# Side-chain changes in an 82-residue minibinder against UPF0102 protein D9V87_09670

The binder covers a patch of the target where a strand, the loop that follows it and a nearby helix meet. The patch is rich in aromatic side chains and edged with lysine and arginine. The target is UPF0102 protein D9V87_09670, from the Bacteroidota/Chlorobiota group.

Target sequence: MNQLTKIINPLTSNNQIGKKGEQIAIDYLVAKGYKIIKRNFYFGKVGEIDIIAENDNEIVFFEVKIQNTNAFGDARFWITPSKQKKIRKTAEGFLFVFKPKFASYRFDAIIINTQVNPPLIEHIENAF

Starting binder: QIDLKDLDIYMDKLEKVIKARLGGKVKRVYLFASEDNVDGSIEITFMIQFKSADDDDDDDDDGDKLIVRLTEKEFIAILESA

Folding the sequences together gives this model.
Amino acid sequence: MNQLTKIINPLTSNNQIGKKGEQIAIDYLVAKGYKIIKRNFYFGKVGEIDIIAENDNEIVFFEVKIQNTNAFGDARFWITPSKQKKIRKTAEGFLFVFKPKFASYRFDAIIINTQVNPPLIEHIENAF
Amino acid sequence: QIDLKDLDIYMDKLEKVIKARLGGKVKRVYLFASEDNVDGSIEITFMIQFKSADDDDDDDDDGDKLIVRLTEKEFIAILESA
């Protein structure tokens, strides 16, 4: 898929902007050798995880932040303790029900700045 | 199409339908949902935890569990069957 095709079909809503940014994160992760397991994983009444992937015998849970400015800082400041707890409980639910081959896991963040072209991507390993 | 951010709205109805079908042995229903990476379709999983016998076991995982995987269409059909 080339960049011109994406330009012809522009996003017009917050849901479409979020999905485009999430796809940028997916493409980045695949290029880095990650295998995507789940997208937008919801555990009802508990929480949600944007991306679940596998890399180097680990399960990696991702929080993705899309920003339209260059004022964005370290994503660890935007993932509050309350959000971290919800993500951890959601991950526990995933591990219990889907029982992936690997027991080791970590929590990463991906920050995508869409104000530049190509988008700037920051990948923070072990963000919490 | 189900909006995953509204998943909680369906939880109470799902639990009601499941308890009506399976009776008083149901302890809890857990609901999971995600998007397929390739085609964007909605994948639904729920886990039904059954009450355990109280005779000699008090472990958290003691009761039987049933995991059900559904398409979005099948999930909606279950909700509408109530």

In the starting model, strand 1 of the binder runs beside the target's strand, and the backbones of L31, A33 and E35 hydrogen-bond to those of G44, Y42 and R39. Between them, F32 rests on F41, F43, G93 and V97. Helix 1 (L7, D8, M11, D12) covers Y42, G44 and K45, while strands 2 and 3 reach the helix residues F96, V97 and F98.

Every structure here is modelled, every effect on binding is a computed estimate, and none has been tested in the laboratory. Each candidate is compared with the template, the best design so far, and replaces it only if predicted to bind better.

## Helix 1 and the outer strands

Candidate 1 combines M11F, I67E and R69P, and is predicted to be harmful. On helix 1, M11 touches the target's K45; F11 turns to Y42 and G44 instead. On strand 3, E67 loses I67's contact with V97, and P69 loses R69's contact with F98. The pose also shifts. A charged glutamate is probably a poor partner for the greasy V97.

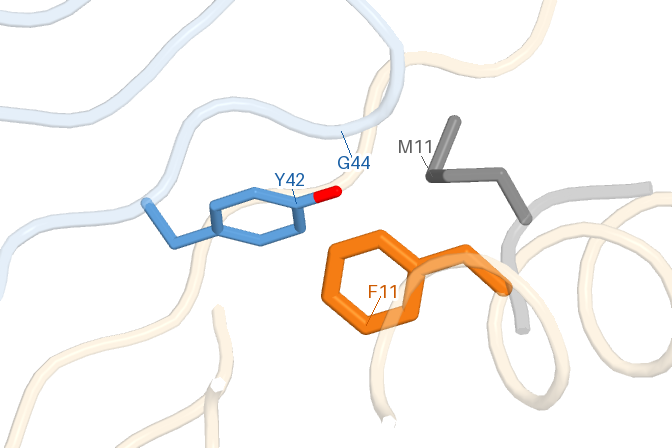
M11F beside target residues Y42 and G44, with the old binder laid onto the new pose; the old side chain is gray, the new one orange and the target blue. Throughout, dashed lines are the polar contacts of just the one model drawn; the text counts only contacts that most of the models share.

Candidate 2 carries M11D + S34Q, and its predicted binding is much weaker. D11 gains a salt bridge with K45 and a hydrogen bond to Y42, and Q34, on strand 1, still touches K38 and F41 as S34 does. Elsewhere, D8 loses its hydrogen bond to the backbone of K45, and T45 its contact with F98. D12 already pairs with K45, so a second acid may add little.

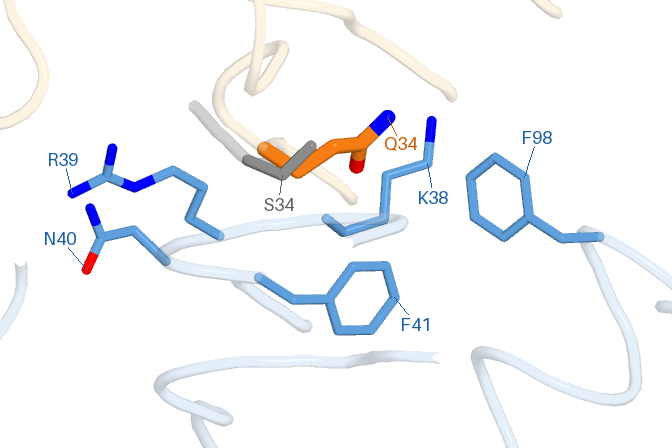
S34Q on strand 1, near target residues K38, R39, N40, F41 and F98.

## The middle of strand 1

Candidate 3 pairs F32Y with A33I and is far less likely to bind, by the model. The template's F32 lies against F41, F43, G93 and V97, while A33 contributes a backbone hydrogen bond to Y42. The changed binder cannot be placed reliably, so its contacts cannot be read. Tyrosine's added hydroxyl probably suits this greasy pocket poorly.

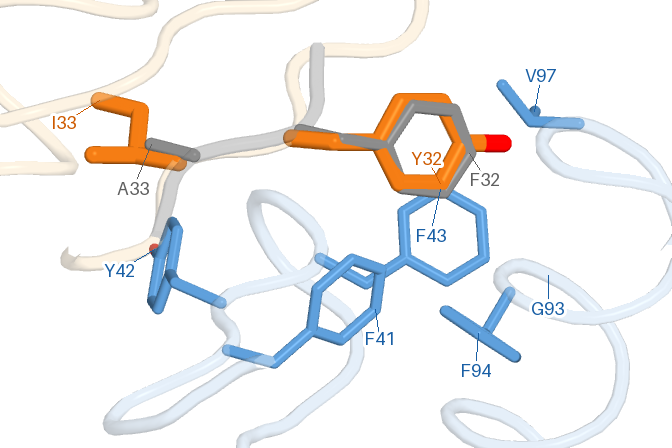
F32Y and A33I, with target residues F41, Y42, F43, G93, F94 and V97.

Candidate 4 joins E35M, M47D and I67L, and is a poorer predicted binder. At the far end of strand 1, E35 forms a salt bridge with K19 and a hydrogen bond to N40, though it also sits close to the like-charged E22. M35 gives up both bonds, keeps the backbone link to R39 and touches R39's side. On strand 2, D47 moves from F96 to V97, where an acid likely fits badly; L67 keeps its contact with V97.

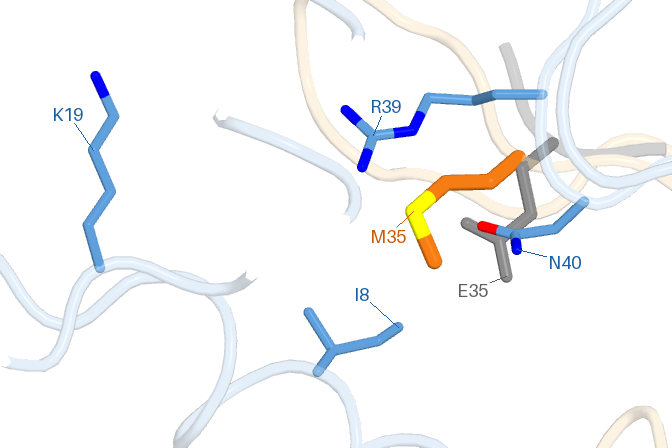
E35M, with target residues I8, K19, R39 and N40.

Candidate 5, L4I + E35A, is also predicted to be harmful. I4, in the loop before helix 1, no longer holds N40 and Y42. A35 loses the links to K19, R39 and N40 and lies against K38 and F41. As the pose shifts, D8 gains a salt bridge with K45 but loses its bond to that residue's backbone, and M11 leaves K45. Alanine is probably too small to replace what E35 reaches.

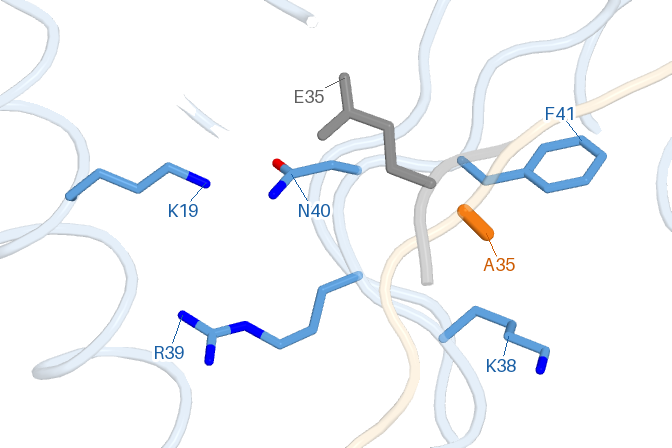
E35A, with target residues K19, K38, R39, N40 and F41.

Candidate 6 puts F32Y together with E35A, and predicted binding is far weaker. Both residues belong to strand 1, with F32 on the aromatic patch and E35 near K19 and N40. Again the model gives no dependable placement, so neither change can be judged from its contacts. The polar hydroxyl at 32 remains a plausible contributor.

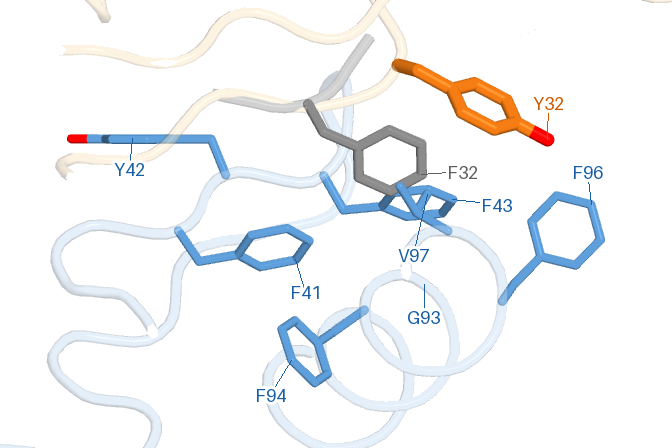
F32Y, with target residues F41, Y42, F43, G93, F94, F96 and V97.

## Helix 1 and the loop after strand 1

Candidate 7 brings K5V, D8Q and N37Q, and is less likely to bind, by the model. K5 only grazes N15 and Y42, and V5 reaches neither firmly. Q8 still touches K45 but loses D8's hydrogen bond to its backbone. In the loop after strand 1, Q37 stays on I36 and lets go of R39. Neutral glutamine may simply suit the positively charged K45 less well than aspartate.

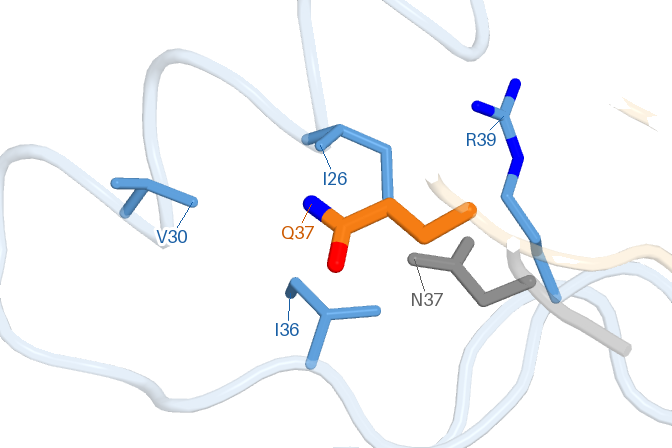
N37Q, with target residues I26, V30, I36 and R39.

Candidate 8 has A33Q + E35L and is a much poorer predicted binder. Both positions keep their backbone hydrogen bonds, to Y42 and R39. L35 still touches N40 but loses the salt bridge with K19, and N37 drops its contact with R39. The lost charge pairing may matter, but these contacts do not fully explain so large a fall.

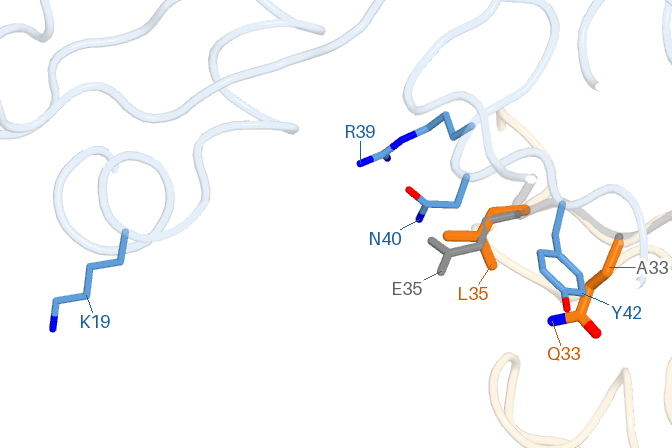
E35L and A33Q, with target residues K19, R39, N40 and Y42.

Candidate 9 combines F32V, N37V and D61E, and is predicted to be severely harmful. F32 covers the aromatic patch, N37 touches I36 and R39, and D61, in the loop before strand 3, only brushes F96. No reliable pose emerges for the changed binder. Valine is greasy but smaller than phenylalanine and not aromatic, so it probably leaves the F32 site underfilled.

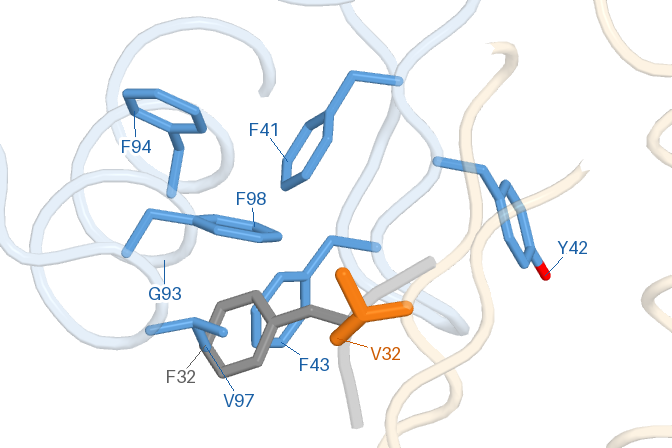
F32V, with target residues F41, Y42, F43, G93, F94, V97 and F98.

## Strand 1 and its neighbours

Candidate 10 carries Y30F + E35I and is predicted to be helpful, so it becomes the template. F30, early in strand 1, stays on F43 as Y30 does. I35 trades the K19 salt bridge and the N40 hydrogen bond for contact with R39 and N40, keeping its backbone bond to R39; N37 gains a hydrogen bond to R39. Losing E35 also removes the like charge near E22, a plausible benefit, although M, A and L at 35 remove it too without success.

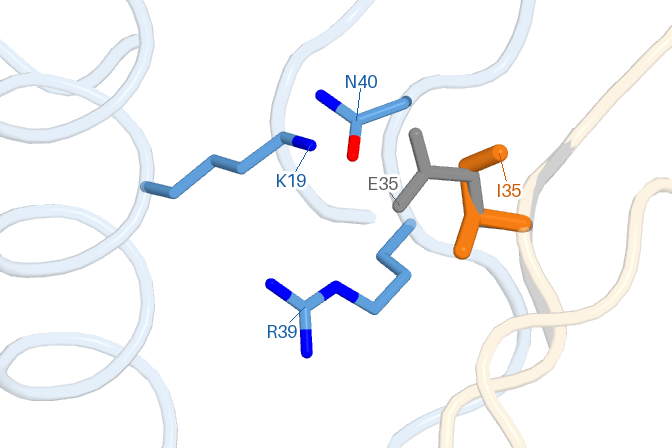
E35I, with target residues K19, R39 and N40.

Candidate 11 adds L7V, A33M and D61F to that template, and its predicted binding is stronger again; it is carried forward. V7, on helix 1, keeps L7's contacts with Y42 and G44, and M33 keeps the backbone bond to Y42. F61 now rests firmly on F96, which D61 only brushes. N37 loses its hydrogen bond to R39. Aromatic contact at F96 is a likely gain, though the three changes are not separated.

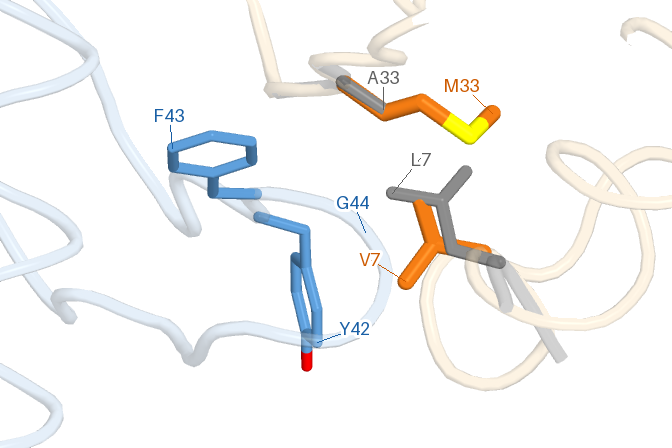
L7V and A33M, with target residues Y42, F43 and G44.

Candidate 12 takes M33A, S34G and I35V, and is a poorer predicted binder. A33 restores the starting residue and keeps the backbone bond to Y42. G34 only grazes R39, N40 and F41, where S34 sits on K38 and F41. V35 holds R39 but not N40, and T45 leaves F98. The smaller side chains probably cover less of the target.

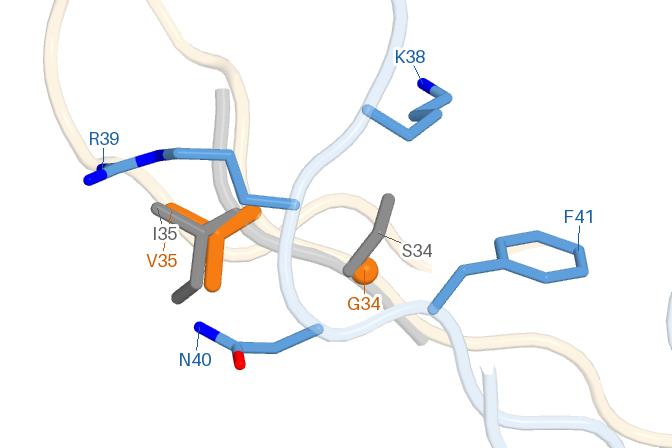
I35V and S34G, with target residues K38, R39, N40 and F41.

Candidate 13, with L31Q, M33Y and I67W, is far less likely to bind, by the model. Q31 and Y33 keep their backbone bonds to G44 and Y42, Y33 also touches Y42, and W67 stays on V97. Yet the pose shifts: V7 loses Y42 and G44, and D8 its bond to the backbone of K45. The added bulk of tyrosine and tryptophan may push the binder out of place.

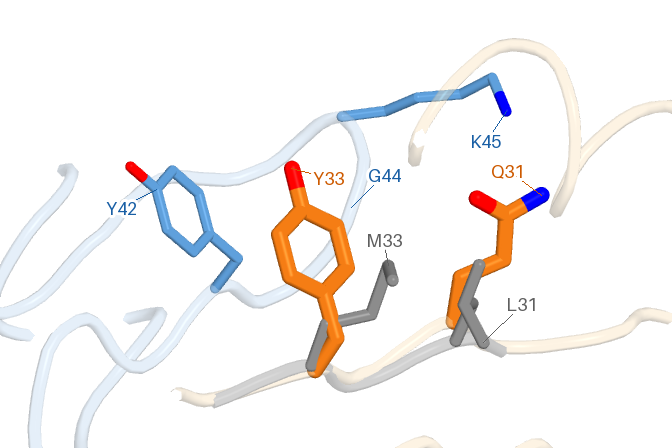
M33Y and L31Q, with target residues Y42, G44 and K45.

Candidate 14 pairs K5Y with L31A and is predicted to be strongly harmful. Y5 finds no lasting partner, while A31 keeps the backbone bond to G44. In the shifted pose V7 loses Y42 and G44, and M11 loses G44; the binder's I76 gains contact with the target's L4. Alanine's smaller side chain may support the strand less well, but the contacts do not settle it.

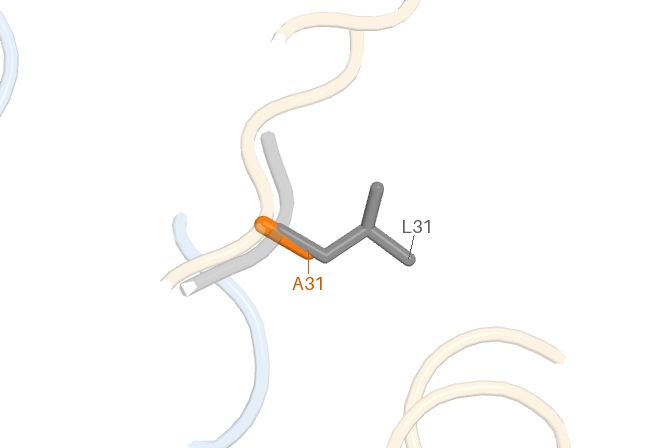
L31A, with the old binder laid onto the new pose; no target residue lies close enough to be drawn.

## Helix 1, strand 1 and strand 2

Candidate 15 brings together D8M and F32P, and predicted binding is much weaker. D8 supplies the hydrogen bond to the backbone of K45, and F32 the contacts with F41, F43, G93 and V97. The model cannot place this variant with confidence. Proline lacks phenylalanine's aromatic ring and commonly disrupts strands, a likely problem here.

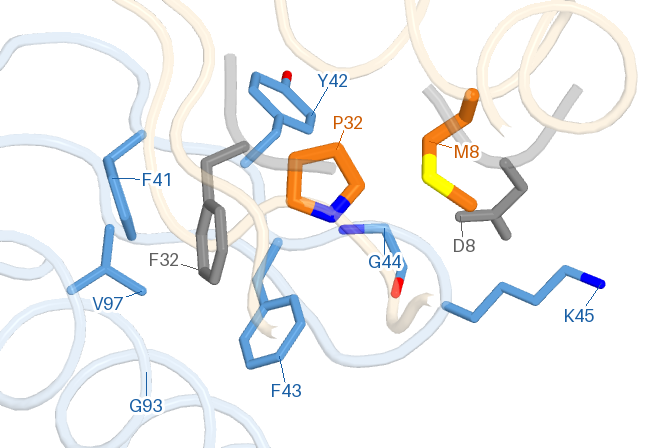
F32P and D8M laid onto the earlier design's pose, with target residues F41, Y42, F43, G44, K45, G93 and V97.

Candidate 16 combines F32Y and S34E, and is a far poorer predicted binder. In the template, S34 rests on K38 and F41 beside the F32 site. An acid at 34 might be expected to suit K38, but the pose is too uncertain to show whether they pair. Polarity at 32 is again a possible cause.

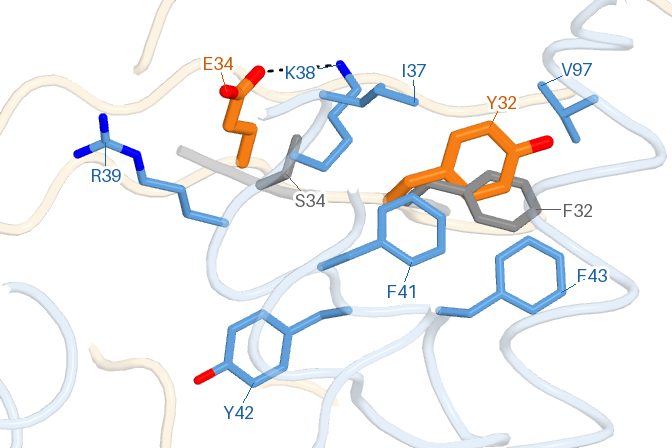
F32Y and S34E, with target residues I37, K38, R39, F41, Y42, F43 and V97.

Candidate 17 uses V7T + L31R, and is predicted to be markedly harmful. T7 loses V7's hold on Y42 and G44. R31 keeps the backbone bond to G44 but lies against K45, and these like charges probably repel. D8 exchanges its K45 contacts for a hydrogen bond to Y42, M33 gains contact with Y42, and M11 loses G44.

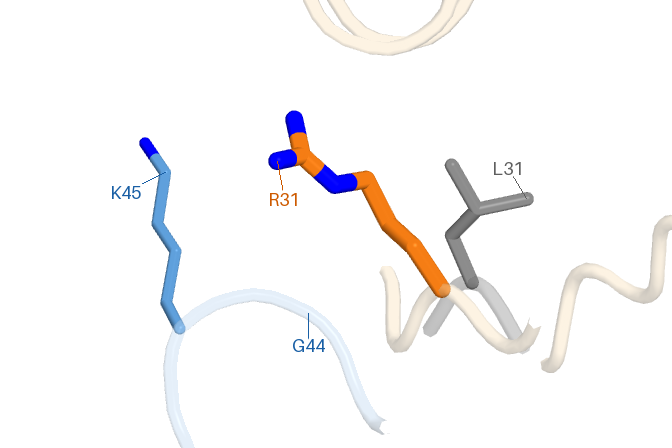
L31R, with target residues G44 and K45.

Candidate 18 joins S34D, I35A and T45L, and is much less likely to bind, by the model. The template's S34 touches K38 and F41, I35 touches R39 and N40, and T45, on strand 2, touches F98. None of the replacements can be placed dependably. Alanine at 35 is probably too small to fill isoleucine's place.

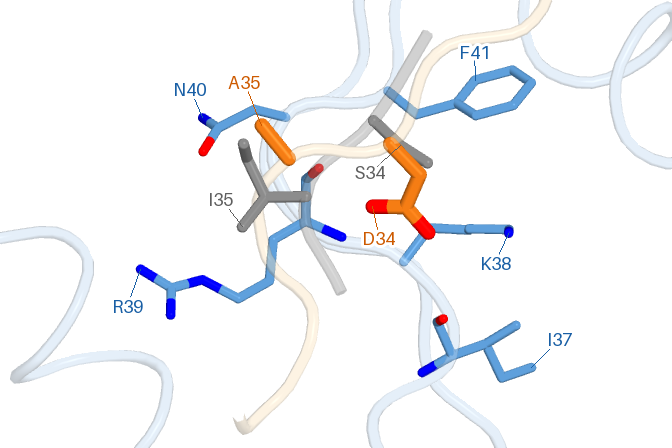
S34D and I35A laid onto the earlier design's pose, with target residues I37, K38, R39, N40 and F41.

Candidate 19 contains K5P, M33I and E43S, and its predicted binding is far weaker. I33 keeps the backbone bond to Y42, and P5 gains no firm contact. On strand 2, S43 hydrogen-bonds to K38 in place of E43's salt bridge; neutral serine cannot match that charge pairing. The pose shifts, and V7 loses G44, N37 loses R39 and T45 loses F98, while N37 gains a hydrogen bond to the backbone of I36.

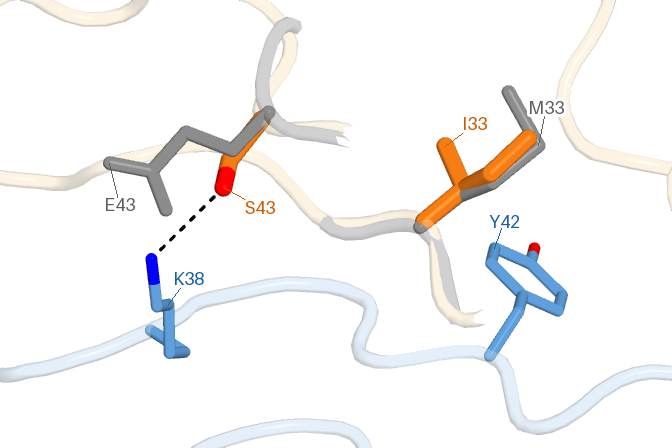
M33I and E43S, with the old binder laid onto the new pose and target residues K38 and Y42.

## The complete interface

The best design overall is candidate 11, carrying L7V, Y30F, A33M, E35I and D61F. It is predicted to bind far better than the starting binder, in a confidently modelled pose.

Final design: QIDLKDVDIYMDKLEKVIKARLGGKVKRVFLFMSIDNVDGSIEITFMIQFKSADDDDDDDFDGDKLIVRLTEKEFIAILESA

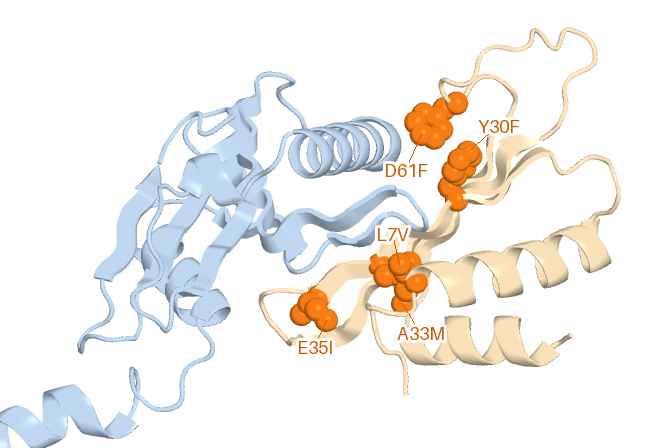
The whole final complex, target pale blue and binder pale orange, with the side chains that differ from the start as orange spheres.

## What this target wants from a binder

The predictions favor a strand laid along the target's own, with phenylalanine at 32 on F41, F43, G93 and V97. Tyrosine, valine and proline there all accompany large predicted losses, always alongside other changes. Keeping leucine at 31 is also favored: glutamine, alanine and arginine each sit in much weaker candidates, even with the backbone bond to G44 intact. That bond alone is not enough.

At 35, isoleucine beside R39 and N40 is the favored choice, while methionine, alanine, leucine and valine appear only in losing combinations. Methionine at 33 and serine at 34 belong to the best design, and the replacements tried there do not improve it.

Around the strand, the predictions favor a small greasy residue at 7 against Y42 and G44, acids at 8 and 12 for K45, glutamate at 43 for K38, and aromatic or greasy contacts with F96 and V97 from 61 and 67. What to avoid is positive charge near K45, acids against V97, and polar or undersized replacements for F32. Because every candidate combines several mutations, these remain leanings for each position, not isolated effects.